The target is an HTH luxR-type domain-containing protein from Actinomycetota.

Target sequence: MLERGVPHPTSSQRQQEIRKAFDALTPRQREICALISEGLINEEIANQLTVEPASVKRAVTRILATLGLRNRTQIAIGWFKAGM

Starting minibinder: GAVRRARSAWRDVQEALQESEEAGDSGEVRLELAEDLAKWLLRRIRKTAEAEPDPEIARTLRRIRREARRYLERVIRRLRREYERELAAAANQ

Every structure and binding outcome here is a computed prediction, not a measurement.

We begin with Glu19Phe + Leu33Arg + Leu37Met + Arg44Tyr. In the binder's first helix, Glu19 rests against target Arg70 and hydrogen-bonds to Asn71. In its second, Leu33 grazes target Ile77, Leu37 covers Thr73 and Ile77, and Arg44 lies on Glu38 and Gly39, bonding to the Glu38 backbone. The result is a predicted loss, so the starting design remains our reference. The binder sits differently: Phe19 has no lasting contact, Arg33 meets target Lys81, Met37 keeps only Ile77, and Tyr44 moves to Ile41 and Arg72. Losing two polar anchors may be the cost.

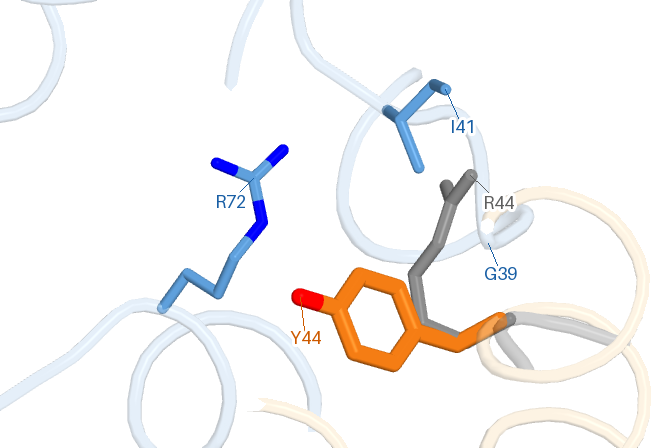
Arg44Tyr near target Gly39, Ile41 and Arg72, with the old side chain gray, the new one orange and target residues blue. The close-ups each come from a single predicted structure, whose polar contacts are dashed; the description keeps to bonds found in a majority of the models.

Next comes Ala16Tyr + Leu37Ala. Ala16, in the first helix, just brushes target Asn71 and Thr73, while Leu37 covers Thr73 and Ile77. This is a poorer predicted binder. Tyr16 spreads over target Thr73, Gln74 and Ile77, Ala37 hardly reaches Ile77, and binder Glu19 comes off Arg70. The ring may be too bulky here, though the mutations cannot be separated.

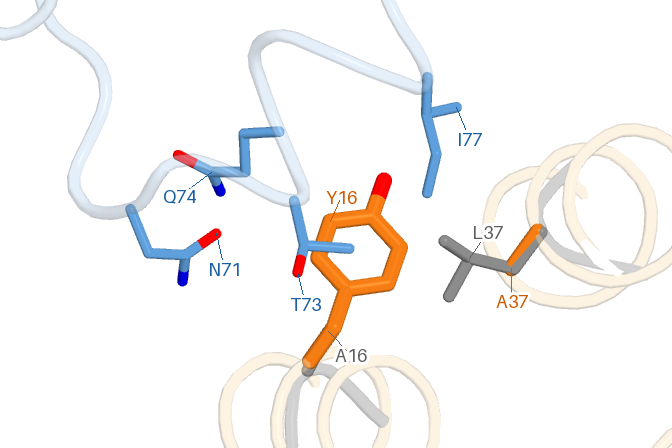
Ala16Tyr + Leu37Ala beside target Asn71, Thr73, Gln74 and Ile77.

In Ser20Tyr + Lys39Asn, both original residues are peripheral: first-helix Ser20 skims target Arg70, and second-helix Lys39 skims Phe80. We get a large predicted loss. Tyr20 leans on target Arg70 and hydrogen-bonds to Gln74, while Asn39 loses touch. These contacts do not explain the drop.

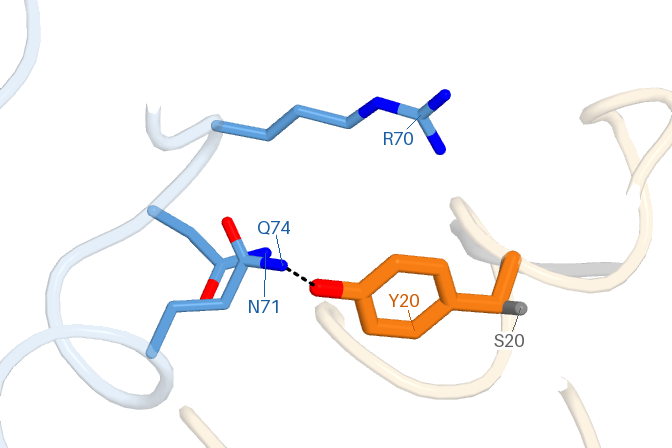
Ser20Tyr with target Arg70, Asn71 and Gln74.

Now take Val13Phe + Glu19Leu + Glu32Val + Asp36Phe. First-helix Val13 grazes target Thr73, and Glu19 bonds to Asn71. Second-helix Glu32 and Asp36 both form salt bridges with target Lys81, and Asp36 also touches Ile77. The set is predicted to be strongly deleterious. In a new orientation, Phe13 and Leu19 find no steady partner, Val32 meets target Phe80, and Phe36 meets Ala76 and Phe80. Hydrophobic contact apparently cannot replace the polar pairings.

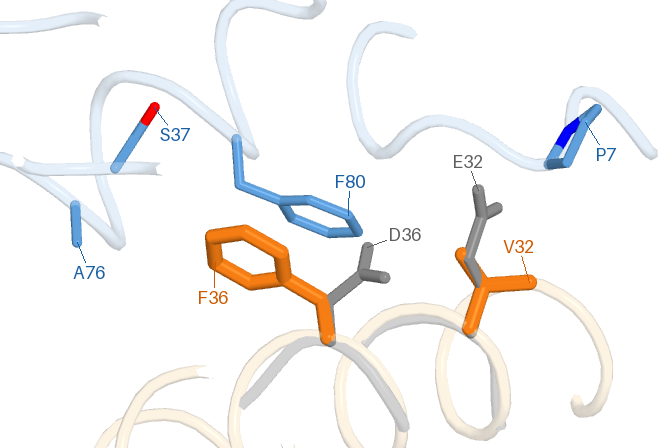
Glu32Val and Asp36Phe with target Pro7, Ser37, Ala76 and Phe80.

Ala16His + Ser20Asp changes two small residues at the edge of target Asn71, Thr73 and Arg70. The predicted loss is large. The binder relocates, with His16 against target Ile77 and hydrogen-bonded to Lys81, and Asp20 unengaged. Again, a ring at position 16 may not fit the original arrangement.

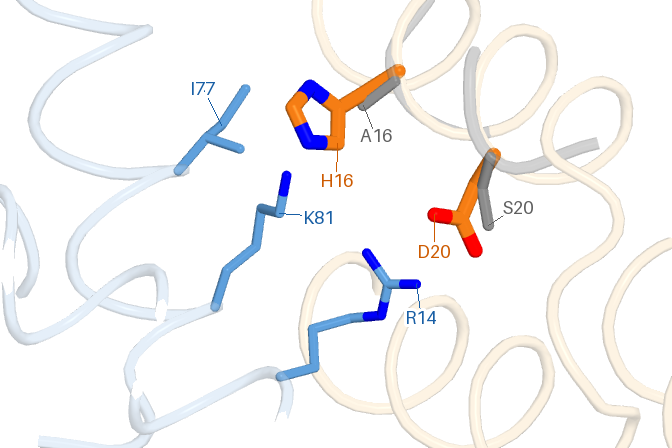
Ala16His + Ser20Asp with target Arg14, Ile77 and Lys81.

Arg5Gln + Asp12Lys takes us further back along the first helix, where Arg5 forms a salt bridge with target Glu44 and Asp12 lightly touches Arg72 and Thr73. This is a far poorer predicted binder, and it cannot be placed reliably. Plausibly, we have removed one attraction and introduced a repulsion near target Arg72.

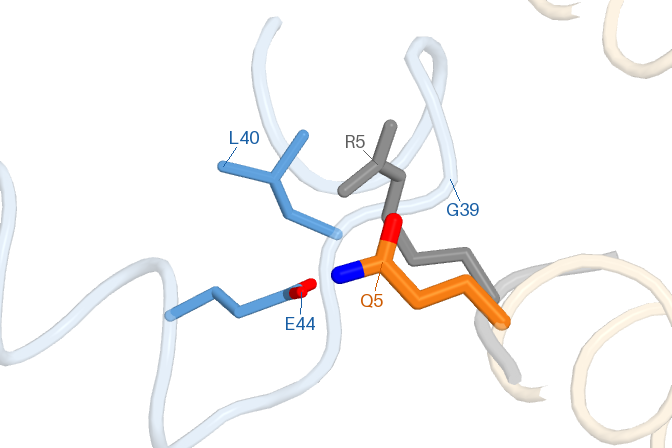
Arg5Gln, overlaid on the reference pose, near target Gly39, Leu40 and Glu44.

Consider Asp25Val + Arg44Lys. Asp25, in the loop between the first two helices, pairs with target Arg70, and Arg44 bonds to the Glu38 backbone. A large predicted loss follows. Val25 disengages and Lys44 only skims target Gly39. As the binder shifts, Trp40 gains contact with target Ile36 and Thr73, but Arg5 and Glu19 lose their polar bonds. Lysine keeps the charge, yet may lack the hydrogen-bonding reach of arginine.

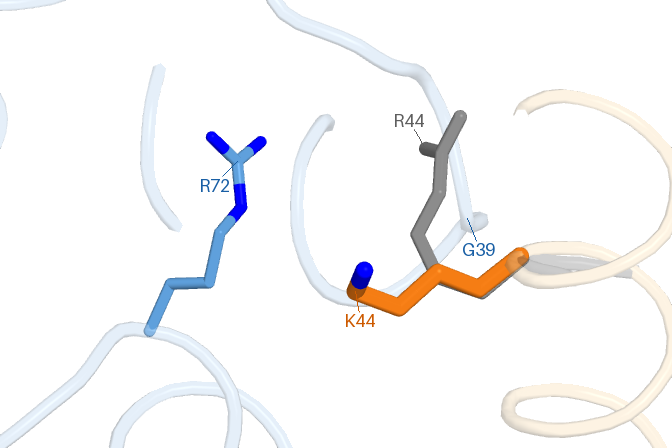
Arg44Lys near target Gly39 and Arg72.

The following step is Arg4Pro + Glu19Tyr. First-helix Arg4 brushes target Ile41 and Glu43, and Glu19 engages Arg70 and Asn71. The pair is predicted to be strongly deleterious. Pro4 makes no lasting contact, Tyr19 keeps target Arg70 but not the Asn71 bond, and binder Arg5 leans toward Gly39. That missing bond could matter, as could proline disturbing the helix.

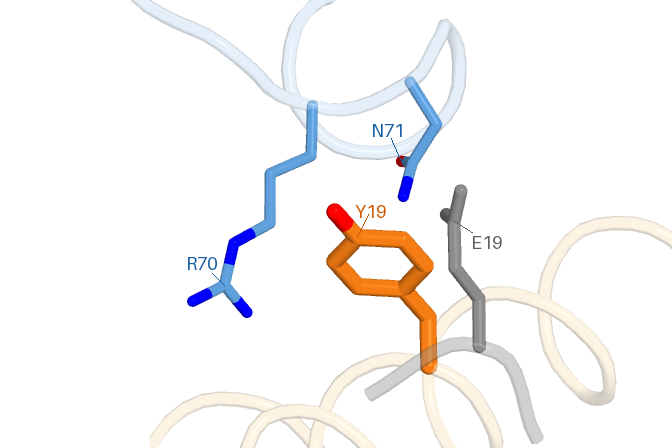
Glu19Tyr beside target Arg70 and Asn71.

Ala16Ser + Glu19Gln involves the same region, where Ala16 grazes target Asn71 and Thr73, and Glu19 touches Arg70 and bonds to Asn71. Here we have a predicted gain, and this becomes the reference. Ser16 hydrogen-bonds to both target Asn71 and Thr73, while Gln19 keeps the Asn71 bond and leaves Arg70. A hydroxyl probably adds bonds without crowding, although the credit belongs to the pair.

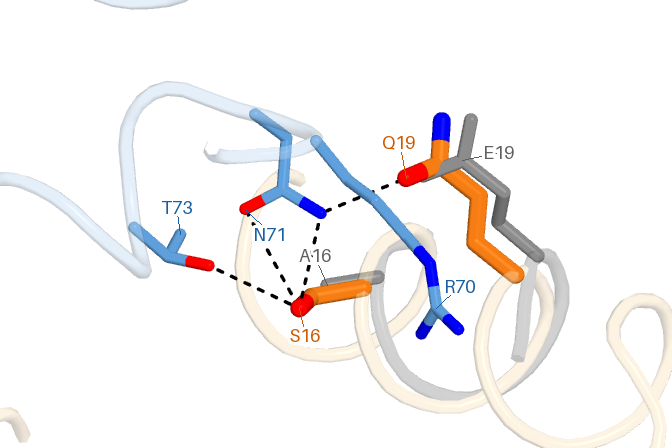
Ala16Ser + Glu19Gln with target Arg70, Asn71 and Thr73.

From there we try Leu37His + Trp40Asp. Leu37 covers target Thr73 and Ile77. Second-helix Trp40 lies against target Ser37, Ala76, Ile77 and Phe80, and bonds to the Ser37 backbone. The predicted loss is large, with no dependable placement. A short, charged side chain is probably a poor substitute for tryptophan on this largely hydrophobic patch.

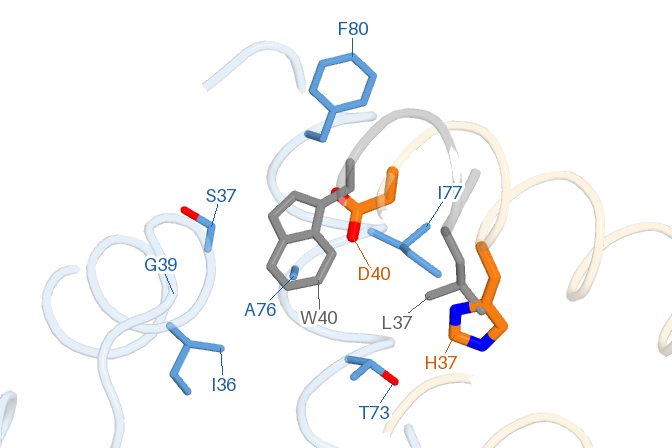
Leu37His + Trp40Asp among target Ile36, Ser37, Gly39, Thr73, Ala76, Ile77 and Phe80.

In Asp36Phe + Gln93Trp, Asp36 touches target Ile77 and pairs with Lys81, while Gln93, at the binder's tail, has no partner. This is a poorer predicted binder. Trp93 stays free, and Phe36 settles on target Ser37, Ala76 and Phe80 in a different pose. Both Phe36 variants reorient, which suggests that the aspartate helps hold the register.

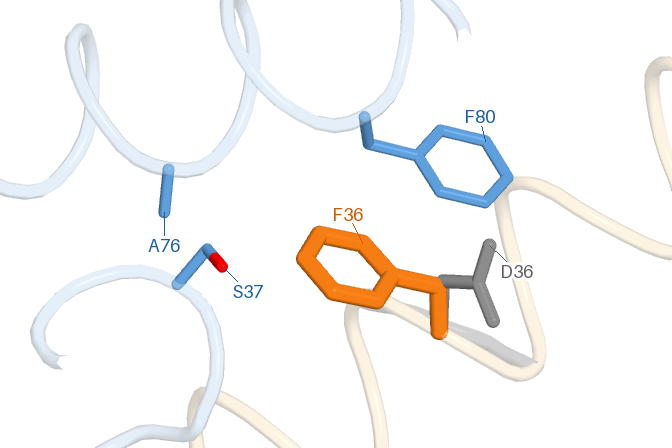
Asp36Phe with target Ser37, Ala76 and Phe80.

Next is Arg4Leu + Glu32Gln. In the current reference, binder Arg4 forms a salt bridge with target Glu43, and Glu32 with target Arg14 and Lys81. The change is predicted to be neutral, and the reference stands. Leu4 just reaches target Ile41 and Gln32 disengages, so these bridges look dispensable, perhaps because they are exposed to water.

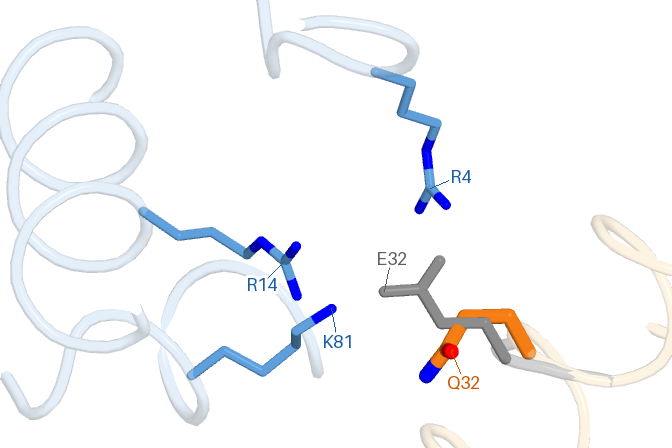
Glu32Gln with target Arg4, Arg14 and Lys81.

Ala23Glu + Asp25Gln + Asp36Glu + Leu37Phe spans two regions. First-helix Ala23 skims target Arg70 and Asp25 pairs with it, while Asp36 and Leu37 sit on the target's Thr73, Ile77 and Lys81. We see a large predicted loss and no trustworthy pose. Removing the Asp25 charge or crowding target Ile77 could each contribute.

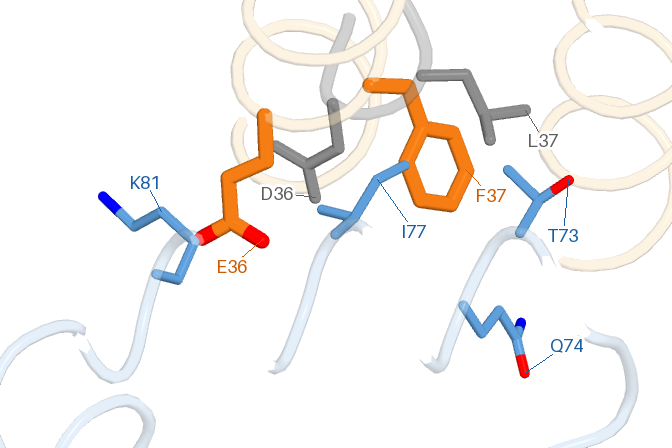
Asp36Glu and Leu37Phe near target Thr73, Gln74, Ile77 and Lys81.

Now Arg4Leu + Arg5Ser + Ala23Leu + Glu28Gln. The two arginines pair with target Glu43 and Glu44, Ala23 skims Arg70, and second-helix Glu28 bonds to His8. This is a much poorer predicted binder. None of the new residues holds a contact, and the binder slides, breaking the Ser16 hydrogen bonds. Since Arg4Leu was tolerated earlier, losing Arg5 is a likelier cause, though it is not isolated.

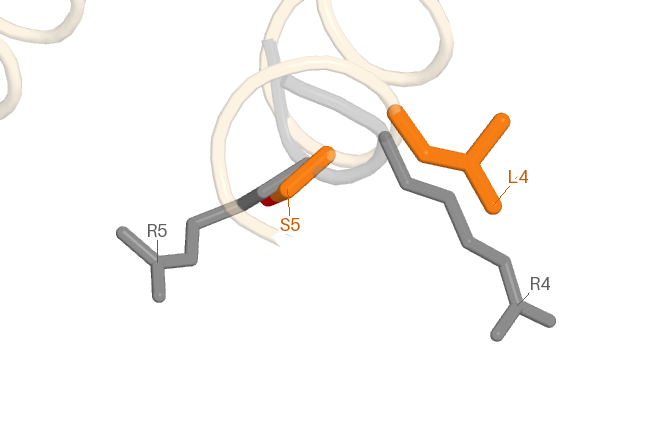
Arg4Leu and Arg5Ser, with no target residue close enough to draw.

We turn to Trp10Phe + Leu37Ala + Lys39Arg + Glu73Arg. The binder's first-helix Trp10 and third-helix Glu73 have no steady target contact. Leu37 covers target Thr73 and Ile77, and Lys39 grazes Phe80. The set is predicted to be beneficial and becomes the reference. Phe10 and Arg73 remain uninvolved, while Ala37 and Arg39 only brush target Ile77 and Phe80, respectively. Binder Asp12 gains a backbone hydrogen bond with target Thr73, Ser16 trades its Thr73 bond for packing, and Trp40 leaves Ile77. Alanine may let the helices settle differently, but it also appeared in a predicted loss, so the cause is uncertain.

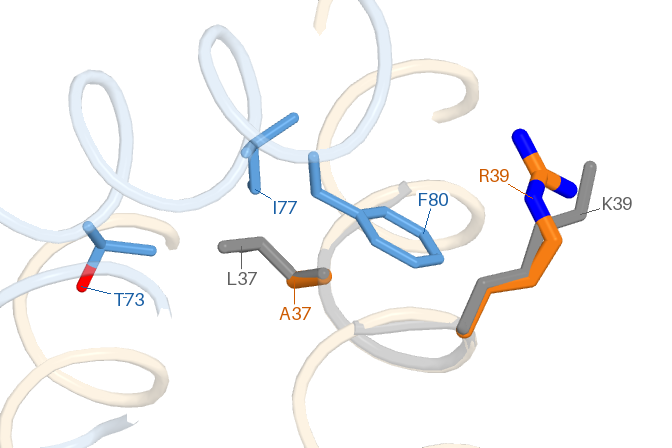
Leu37Ala and Lys39Arg with target Thr73, Ile77 and Phe80.

Then comes Gln19Trp + Trp40Val + Arg44Asn + Leu87Ile. Gln19 bonds to target Asn71, Trp40 engages Ser37, Ala76 and Phe80, and Arg44 now pairs with Glu38. Third-helix Leu87 is uninvolved. The outcome is a large predicted loss. Trp19 lies on target Arg70 and Gln74, Val40 keeps only Ala76 and Phe80, Asn44 bonds to the Ser37 backbone and touches Gly39, and Ile87 stays free. The binder shifts, probably because three anchors change together.

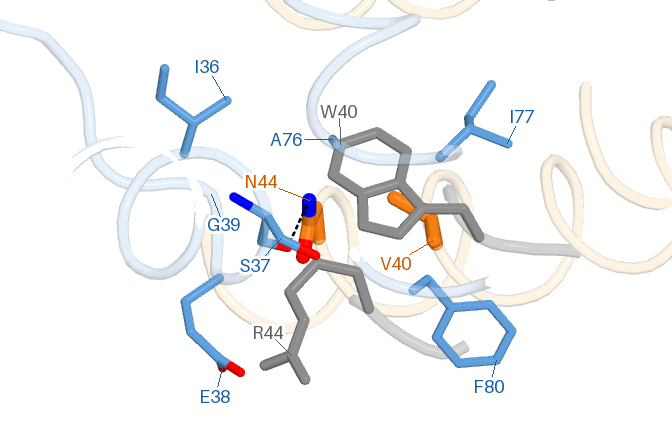
Trp40Val and Arg44Asn with target Ile36, Ser37, Glu38, Gly39, Ala76, Ile77 and Phe80.

The best design therefore carries Ala16Ser + Glu19Gln and Trp10Phe + Leu37Ala + Lys39Arg + Glu73Arg. It is a far better predicted binder than the start, with a confidently modelled interface.

Final sequence: GAVRRARSAFRDVQESLQQSEEAGDSGEVRLELAEDAARWLLRRIRKTAEAEPDPEIARTLRRIRREARRYLRRVIRRLRREYERELAAAANQ

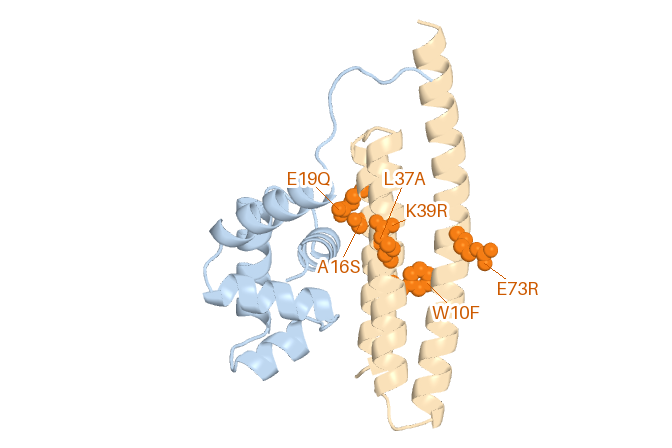
The final complex, with the target pale blue, the binder pale orange and mutated side chains as orange spheres.

What does this target want? The predictions favor a large aromatic at binder position 40, with tryptophan covering target Ala76 and Phe80 and bonding to the Ser37 backbone, and Arg43 also resting on Phe80. They favor a small polar residue at 16 and a hydrogen-bonding one at 19, both facing target Asn71. Around these, they favor matched charges: binder Arg5 and Arg44 for target Glu44 and Glu38, and binder Asp12, Asp25 and Asp36 for target Arg72, Arg70 and Lys81. Positions 4 and 32 appear more forgiving, and 37 can be as small as alanine. Although mutations always came in groups, the predictions argue against rings at 16, 19 or 36, shrinking Trp40, and stripping those matched charges.